# Substitutions in a minibinder against an XRE family regulator

The starting design is a helical minibinder of 88 residues that rests its first helix, fourth helix and C-terminal tail against an XRE family transcriptional regulator from Enterobacterales. All structures and effects on binding here are computed, so they are plausible estimates rather than measurements.

Target sequence: MDGHTSPARFLAYLLTEHDISVTQLCDRCGLDSDIARAFLAGRLPVTQTLAEQLGTVFHTPGFWLTRQALWMRTESDADAPAGGDGTPPC

Starting binder: SSLYKLKKALDEVYRALLKGDPSKEELAELRKKLINRVKAVINSKKSSPIDKRFAREVLKIVNENPFGSEKMLEKLVSLQSKYMPPPQ

Folding the sequences together gives this model.
């Protein structure tokens, strides 16, 4: 998985690779399960709070924020696919 | 551990660049710190071969790109995404 997939898709990949459920993730980092599910569905960006929470389990908070920023720049620089304001390109 | 300190130095770089344009002095200090942490990982007998390879790749990216450039950032994030440490 390269550094240009959406943060949501990357988290899903990490959960699968490490055999960690959404419930286990939420328990480990104090994340609301509804927020986790919304994020994994691509409905929420990496916020400061979410980056801090994810960074307690995977990598660091700055890593998550940077993936978000690069993902948004990719959408900003690419041909205008639908949903260009923080929604992953499809 | 030396790996933990390297990851923390990377996090400082990411956070500084996200906030905006750090000064030339801030960039130089961040670069110096990051390189020192890379060398600590490479030179430590406690570092695994995978950790040493990660550190060498970080050094390569830092040396091949203007420090703080978007290209450097993209390459560092891509490298770190492929480096699969156990969950904390």
């Amino acid at each position: 998985m390269d550094g240009h997939t959406s943060p949501a898709r990357f988290l899903a990949y990490l959960l699968t690779e490490h055999d960690i459920s959404v419930t286990q993730l939420c328990d480990r980092c104090g994340l609301d399960s509804d927020i986790a599910r919304a994020f994994l569905a691509g409905r929420l960006p990496v916020t400061q709070t979410l980056a801090e929470q994810l960074g307690t389990v995977f990598h660091t908070p700055g890593f998550w924020l940077t993936r978000q920023a690069l993902w948004m720049r990719t959408e900003s620089d690419a041909d205008a696919p639908a949903g260009g304001d923080g929604t992953p390109p499809c | 551990s030396s790996l933990y300190k390297l990851k923390k130095a990377l996090d400082e770089v990411y956070r500084a660049l996200l906030k905006g344009d750090p000064s030339k002095e801030e960039l130089a200090e961040l670069r110096k710190k990051l390189i020192n942490r890379v060398k600590a990982v490479i030179n430590s007998k406690k570092s695994s071969p995978i950790d040493k390879r990660f550190a060498r790749e970080v050094l390569k990216i830092v040396n091949e790109n203007p420090f703080g450039s978007e290209k450097m950032l993209e390459k560092l994030v891509s490298l770190q995404s492929k480096y699969m440490p156990p969950p904390q």

On binder helix 1, Asp11, Tyr14 and Leu18 follow the target from Thr60 to Thr66, while Arg15 pairs with target Glu52. Helix 4 covers target Phe63, Thr66, Arg67 and Leu70, and the tail reaches target His18, Ile20, Val57 and Phe58. Each design is compared with the running best, initially this one, and its substitutions carry forward only if it takes that place.

## Design 1: Asp11→Ile/Pro85→Met

Binder Asp11 hydrogen-bonds to target Thr60 and the Gly62 backbone, while binder Pro85 only grazes target His18. The design is predicted to bind far more weakly, with no reliable placement on the target. Isoleucine's side chain cannot make those hydrogen bonds, a likely cause, although the two substitutions are not separated.

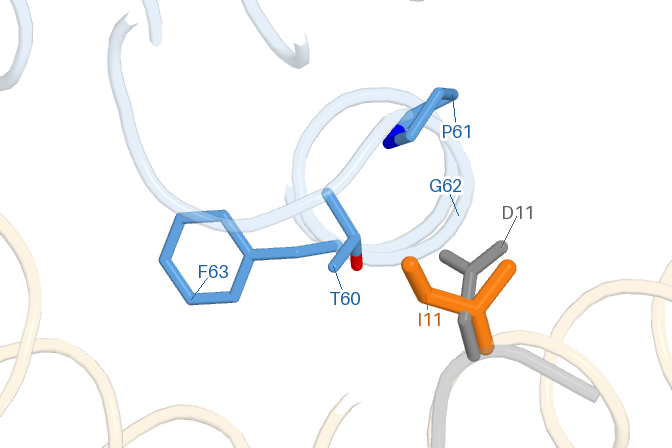
Asp11→Ile overlaid on the earlier pose, with the old side chain gray, the new one orange and target Thr60 to Phe63 blue. The close-ups each come from a single predicted structure, whose polar contacts are dashed; a bond that most other predictions lack is treated as absent in the text.

## Design 2: Asp11→Glu/Leu18→Arg/Tyr83→Leu/Pro87→Asp

Besides the hydrogen-bonding Asp11, the binder gives up Leu18, against target Leu65 and Thr66; Tyr83, near target His59; and Pro87, against target His18, Ile20 and Phe58. The predicted loss is large, and no dependable arrangement emerges. Glutamate may be too long, and the new charges may suit their largely nonpolar surroundings poorly.

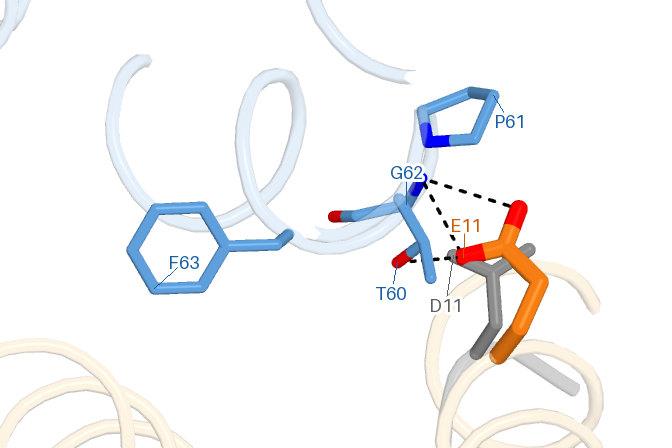
Asp11→Glu beside target Thr60, Pro61, Gly62 and Phe63.

## Design 3: Asp11→Asn/Leu73→Tyr

Binder Asp11 bonds to target Thr60 and Gly62, and binder Leu73 leans on target Thr66. The modelled interaction gets weaker. Asparagine preserves the hydrogen bonds, whereas tyrosine finds no lasting contact. The cost could come from the missing charge, the lost packing or both.

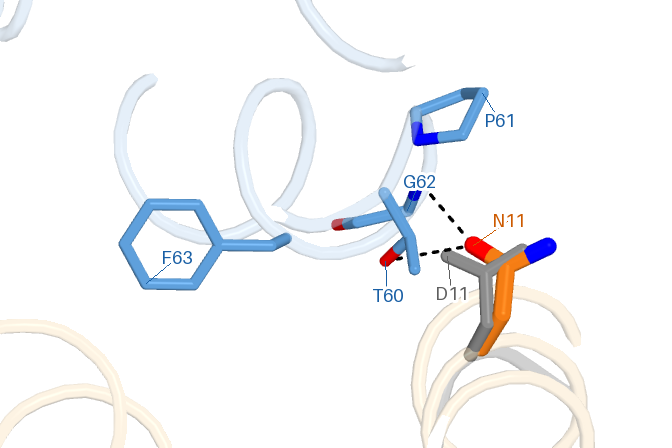
Asp11→Asn beside target Thr60 and Gly62.

## Design 4: Leu18→Phe/Glu70→Asp/Glu74→Asp/Val77→Leu

Binder Leu18, Glu74 and Val77 together cover target Leu65, Thr66, Arg67 and Leu70, and binder Glu70 forms a salt bridge with target Arg73. Much weaker binding is predicted.

The salt bridge survives, but binder Phe18 loses target Thr66, and packing against target Leu70 nearly disappears. Binder Ser81 also loses its hydrogen bond to target Arg67. Even chemically similar residues seem able to spoil the fit.

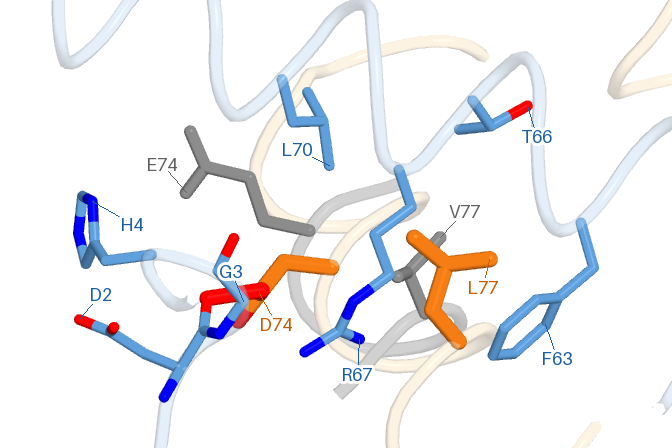
Val77→Leu and Glu74→Asp with target Phe63, Thr66, Arg67 and Leu70.

## Design 5: Asp11→His/Tyr14→His/Val77→Tyr

In the binder, Asp11 bonds to target Thr60, Tyr14 lies across target Gly62, Phe63 and Thr66, and Val77 meets the same target helix. The set is predicted to be very harmful, leaving the binder's position uncertain. Disturbed hydrogen bonds and crowding by the new tyrosine are both plausible.

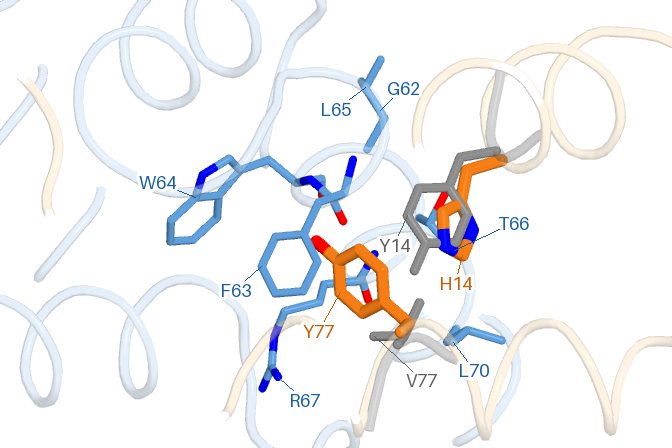
Val77→Tyr and Tyr14→His overlaid on the earlier pose, by target Phe63, Thr66 and Leu70.

## Design 6: Ser81→Gly/Pro87→Ser

Binder Ser81 touches target Phe10 and bonds to Arg67, while binder Pro87 sits against target His18, Ile20 and Phe58. A large predicted loss follows. Glycine makes only faint contact, serine has no stable partner, and binder Gln88 loses its hydrogen bonds to the target backbone. The tail appears to have lost its anchor.

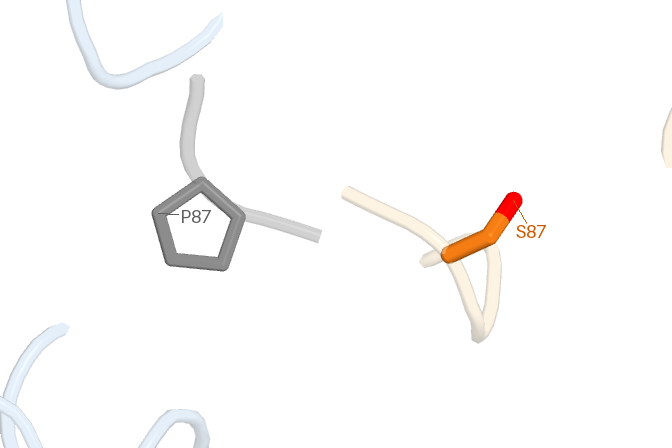
Pro87→Ser with the old binder overlaid on the new pose, and no target residue near enough to draw.

## Design 7: Pro49→Lys/Gln80→Asp/Ser81→Gly

Binder Pro49 has no regular target partner, Gln80 rests on target Phe63, and Ser81 bonds to target Arg67. The substitutions are predicted to be harmless, with no gain to carry forward. Aspartate keeps the Phe63 contact, while glycine again loses the hydrogen bond. This suggests that the tail substitution mattered more in design 6.

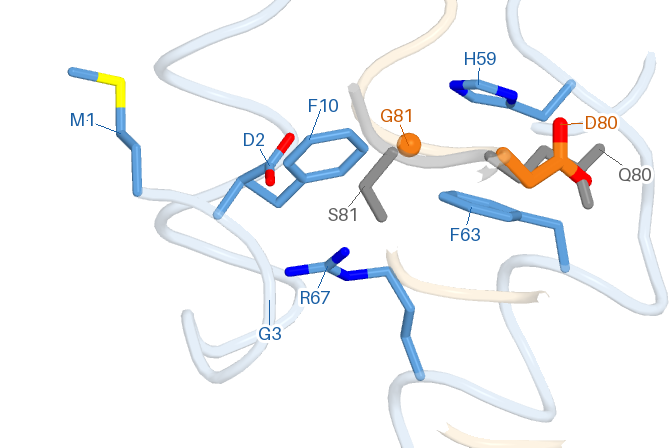
Ser81→Gly and Gln80→Asp with target Phe10, His59, Phe63 and Arg67.

## Design 8: Lys7→Pro/Arg37→Thr/Pro85→Ile

Binder Lys7 and Pro85 brush target Thr60 and His18 respectively, and binder Arg37 makes no consistent contact. The design is predicted to bind more tightly and becomes the running best.

The new residues touch the target as little as the old ones. Elsewhere, binder Val77 gains target Phe63, and binder Gln88 loses a bond to target Gly55. These contacts do not clearly explain the gain.

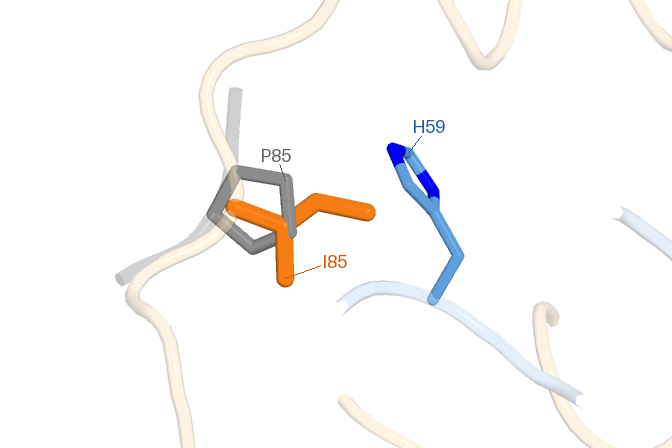
Pro85→Ile with target His59.

## Design 9: Arg15→Lys/Glu70→Asp/Ile85→Lys

Binder Arg15 and Glu70 form salt bridges with target Glu52 and Arg73, and binder Ile85 skims target His18. Predicted binding is about the same, so the running best stands. Aspartate keeps its bridge but binder Lys15 does not, suggesting that the pairing with target Glu52 is dispensable.

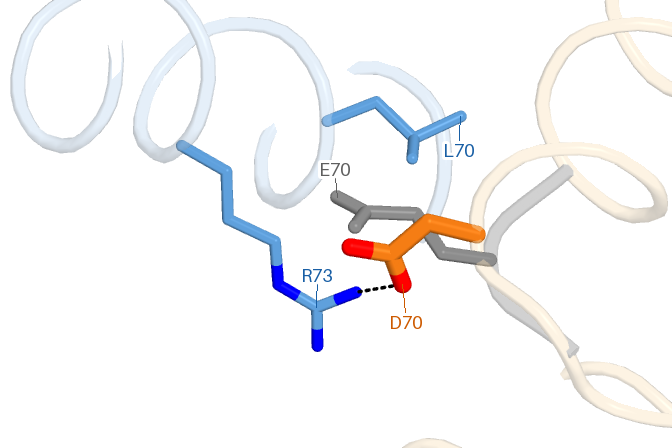
Glu70→Asp with target Leu70 and Arg73.

## Design 10: Pro7→His/Asp11→His/Val77→Phe/Ile85→Tyr

Binder Pro7 and Ile85 make marginal contacts, Asp11 supplies its hydrogen bonds, and Val77 nestles among target Phe63, Thr66, Arg67 and Leu70. The modelled interaction gets much weaker, with no trustworthy pose. As in design 5, histidine at binder position 11 accompanies an aromatic ring at 77, and either may be responsible.

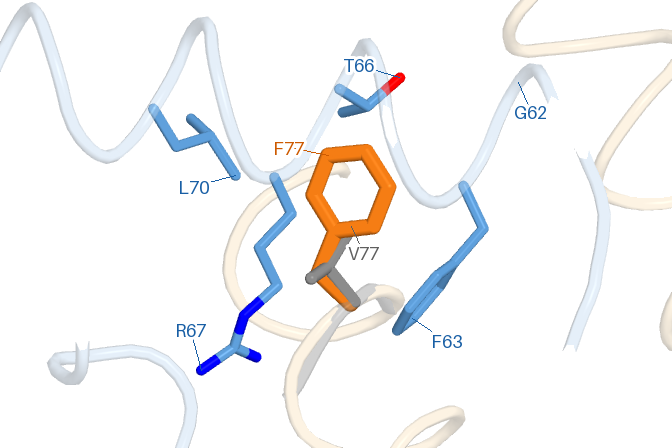
Val77→Phe overlaid on the earlier pose, among target Phe63, Thr66, Arg67 and Leu70.

## Design 11: Glu74→Ser/Gln88→Met

Binder Glu74 lies against target Leu70. Binder Gln88 touches target Thr56 and Val57, pairing backbones with the latter. The design is predicted to bind more weakly. Both new residues scarcely reach the target, and binder Pro87 leaves target His18, Ile20 and Phe58, so a loosened tail probably contributes.

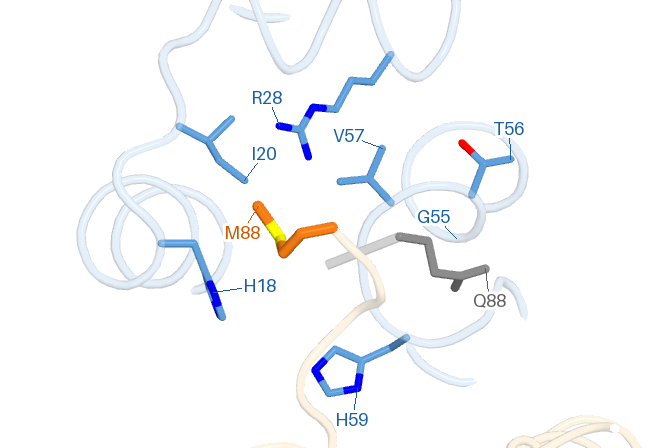
Gln88→Met with target Arg28, Thr56 and Val57.

## Design 12: Glu70→Ile/Pro87→Ser

Binder Glu70 pairs with target Arg73, and binder Pro87 occupies the target's His18, Ile20 and Phe58 patch. The result is a predicted gain and a new running best.

Isoleucine rests against target Arg73 without a salt bridge. Binder Ser87 hydrogen-bonds to the target Thr56 backbone and, through its own backbone, to target Arg28 and Val57. Binder Pro86 now covers the patch, and binder Tyr4 and Met84 gain contacts. The same serine found no partner in design 6, so its value seems to depend on the surrounding sequence.

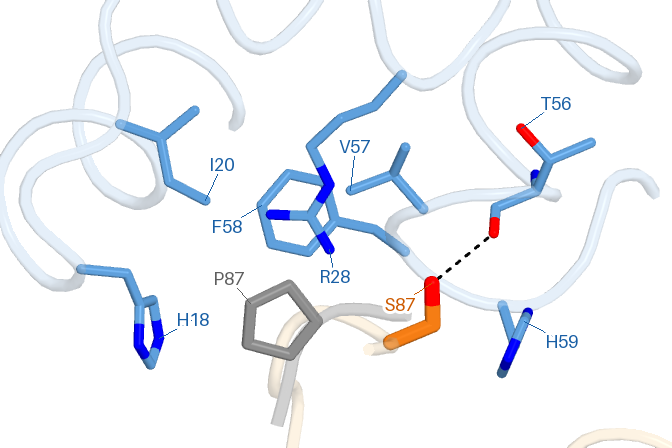
Pro87→Ser with target Arg28, Thr56, Val57 and Phe58.

## Design 13: Asp11→Arg/Glu74→Met/Ser81→Thr/Pro86→Ala

Binder Asp11 and Ser81 bond to target Thr60 and Arg67, while binder Glu74 and Pro86 cover target Leu70 and the Phe58 patch. Predicted binding falls sharply, and the binder cannot be placed with confidence. A long cation probably cannot replace the short aspartate, though the other substitutions may share the cost.

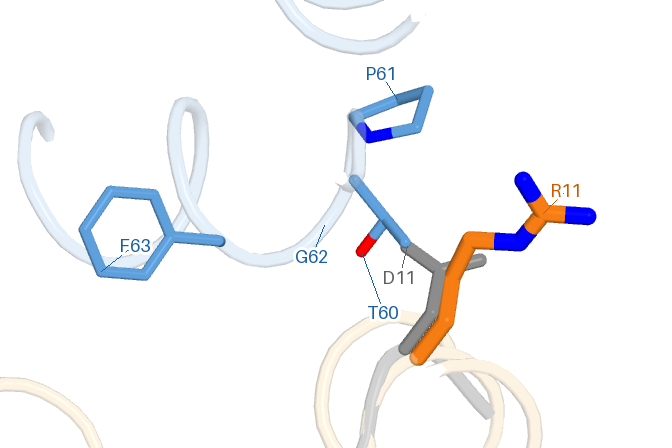
Asp11→Arg overlaid on the earlier pose, by target Thr60 to Phe63.

## Design 14: Tyr4→Arg/Lys8→Asp

Binder Tyr4 rests on target His59, and binder Lys8 just reaches target Thr60. The pair is predicted to be neutral and is not kept. Arginine retains the packing and adds a hydrogen bond to His59, while aspartate remains peripheral. The new bond may do little more than replace one with water.

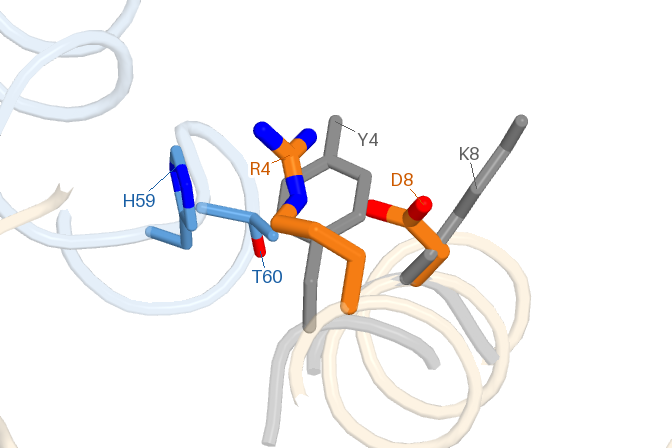
Tyr4→Arg and Lys8→Asp with target His59 and Thr60.

## Design 15: Tyr4→Arg/Ile61→Val

Binder Tyr4 contacts target His59, whereas Ile61, in binder helix 3, has no lasting target contact. The predicted loss is large. Here arginine fails to hold His59, binder Met84 loses target Phe10 and Phe63, and binder Pro86 loses target Ile20. Since arginine was tolerated in design 14, the smaller valine may disturb the binder's own packing, or arginine may need Asp8 nearby.

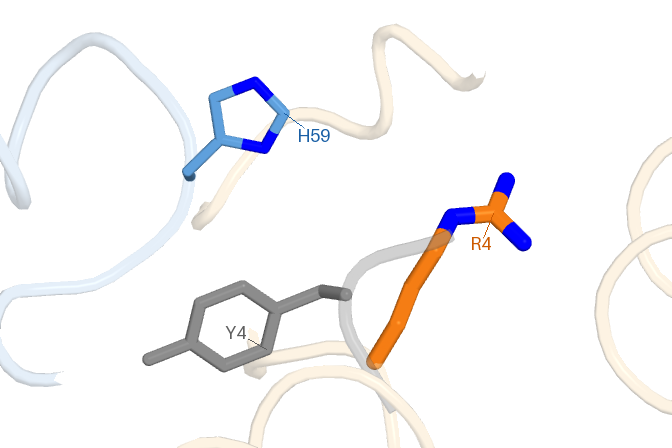
Tyr4→Arg with target His59.

## Design 16: Tyr4→Arg/Asp21→Gly/Ser81→Gly/Ile85→Lys

Binder Tyr4, Ser81 and Ile85 contact target His59, Arg67 and His18 respectively, and binder Asp21 has no regular partner. The design is predicted to bind much more weakly. None of the new residues engages the target firmly, and the tail sheds the same packing as in design 15. Both designs carry Arg4 without Asp8, a possible common cause, although the glycines may also loosen the binder.

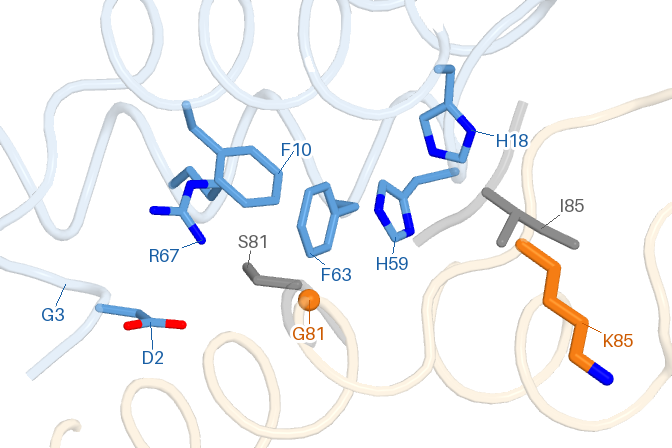
Ser81→Gly and Ile85→Lys with target Phe10, His18, Phe63 and Arg67.

## Design 17: Tyr4→Phe/Arg15→Leu/Glu74→Ser

Binder Tyr4 and Glu74 lie against target His59 and Leu70, while binder Arg15 now only brushes target Gly62. The modelled interaction gets far weaker. Leucine and serine both touch the target, but phenylalanine leaves His59, and binder Met84 loses target Phe10, Leu14 and Phe63. That lost nonpolar packing may account for the decline.

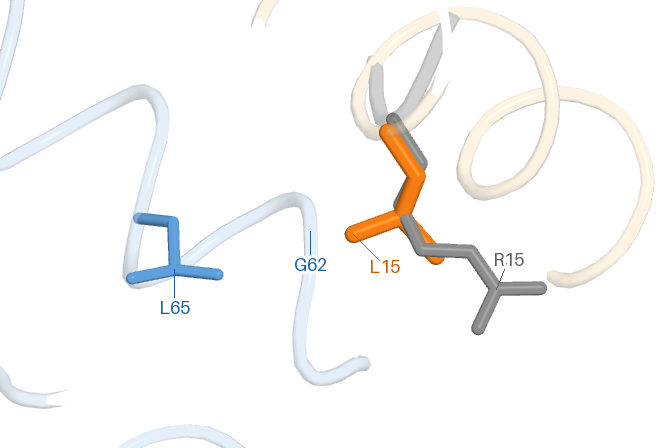
Arg15→Leu with target Gly62 and Leu65.

## Design 18: Leu3→Ser/Tyr4→Arg/Lys8→Asp/Gln80→His

Binder Leu3 has no stable contact, and binder Tyr4 and Lys8 lie by target His59 and Thr60. Binder Gln80 bonds to the target His59 backbone and touches Phe63. Tighter binding is predicted, making this the running best.

Histidine preserves glutamine's contacts, and arginine, again accompanied by Asp8, bonds to target His59. Binder Leu18 gains target Thr66, and binder Met84 gains target His59. Because Tyr4→Arg/Lys8→Asp alone was neutral, the gain probably involves Ser3 or His80, perhaps through the ring's fit against target Phe63.

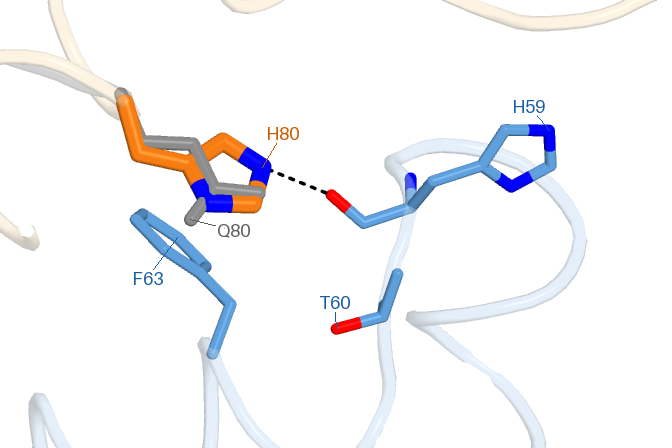
Gln80→His with target His59, Thr60 and Phe63.

## Design 19: Arg4→Phe/Ile70→Leu/Glu74→Tyr/His80→Phe

Binder Arg4 and His80 hydrogen-bond to target His59, while binder Ile70 and Glu74 rest on target Arg73 and Leu70. The combination is predicted to be very harmful.

Leucine keeps the Arg73 contact, and tyrosine reaches target Gly3 and His4 and bonds to target Leu70 and Thr74. However, neither phenylalanine preserves the bonding to His59, and binder Val77, Ser81 and Ile85 lose some packing. The added contacts apparently cannot repay these losses.

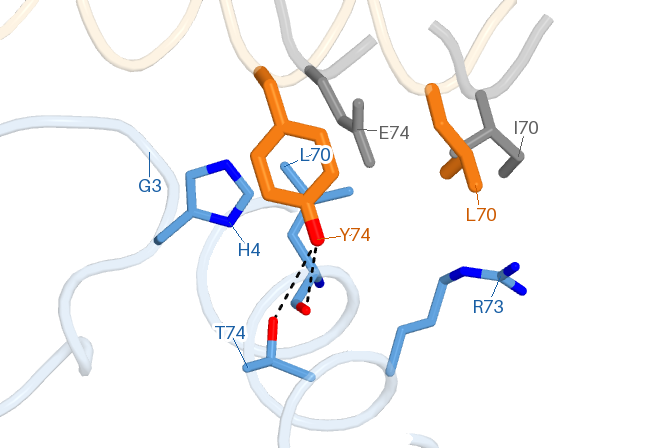
Glu74→Tyr and Ile70→Leu with target Gly3, His4, Leu70, Arg73 and Thr74.

## The resulting binder

Design 18 is the overall best and is predicted to bind far more tightly than the start. It accumulates Leu3→Ser/Tyr4→Arg/Lys7→Pro/Lys8→Asp/Arg37→Thr/Glu70→Ile/Gln80→His/Pro85→Ile/Pro87→Ser.

Final binder: SSSRKLPDALDEVYRALLKGDPSKEELAELRKKLINTVKAVINSKKSSPIDKRFAREVLKIVNENPFGSIKMLEKLVSLHSKYMIPSQ

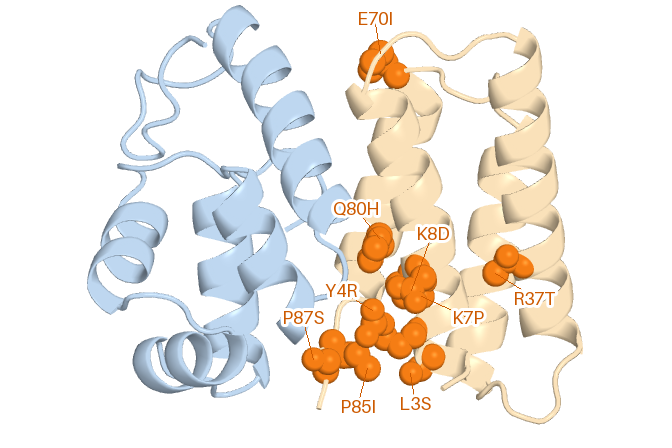
The whole final complex, with the target pale blue, the binder pale orange and side chains that differ from the start as orange spheres.

## What this target wants from a binder

On helix 1, the predictions favor aspartate at binder position 11, hydrogen-bonded to target Thr60 and Gly62. Every design replacing it loses ground, though none changes it alone. Binder Tyr14, Leu18, Leu73 and a compact Val77 supply aromatic and aliphatic packing along the target helix from Gly62 to Leu70. Salt bridges to target Glu52 and Arg73 appear optional.

Around target His59, the predictions favor hydrogen-bonding side chains at binder positions 4 and 80, with Arg4 accompanied by Asp8. In the tail, they favor nonpolar Met84 and Pro86 against target Phe58 and its neighbors, followed by a small, polar Ser87 along the backbone of target Thr56 and Val57.

The combinations to avoid, on these predictions, enlarge binder position 77, put phenylalanine at 4, replace Glu74 or pull the tail off its patch. Each warning comes from substitutions made in groups, so it may depend on the rest of the sequence.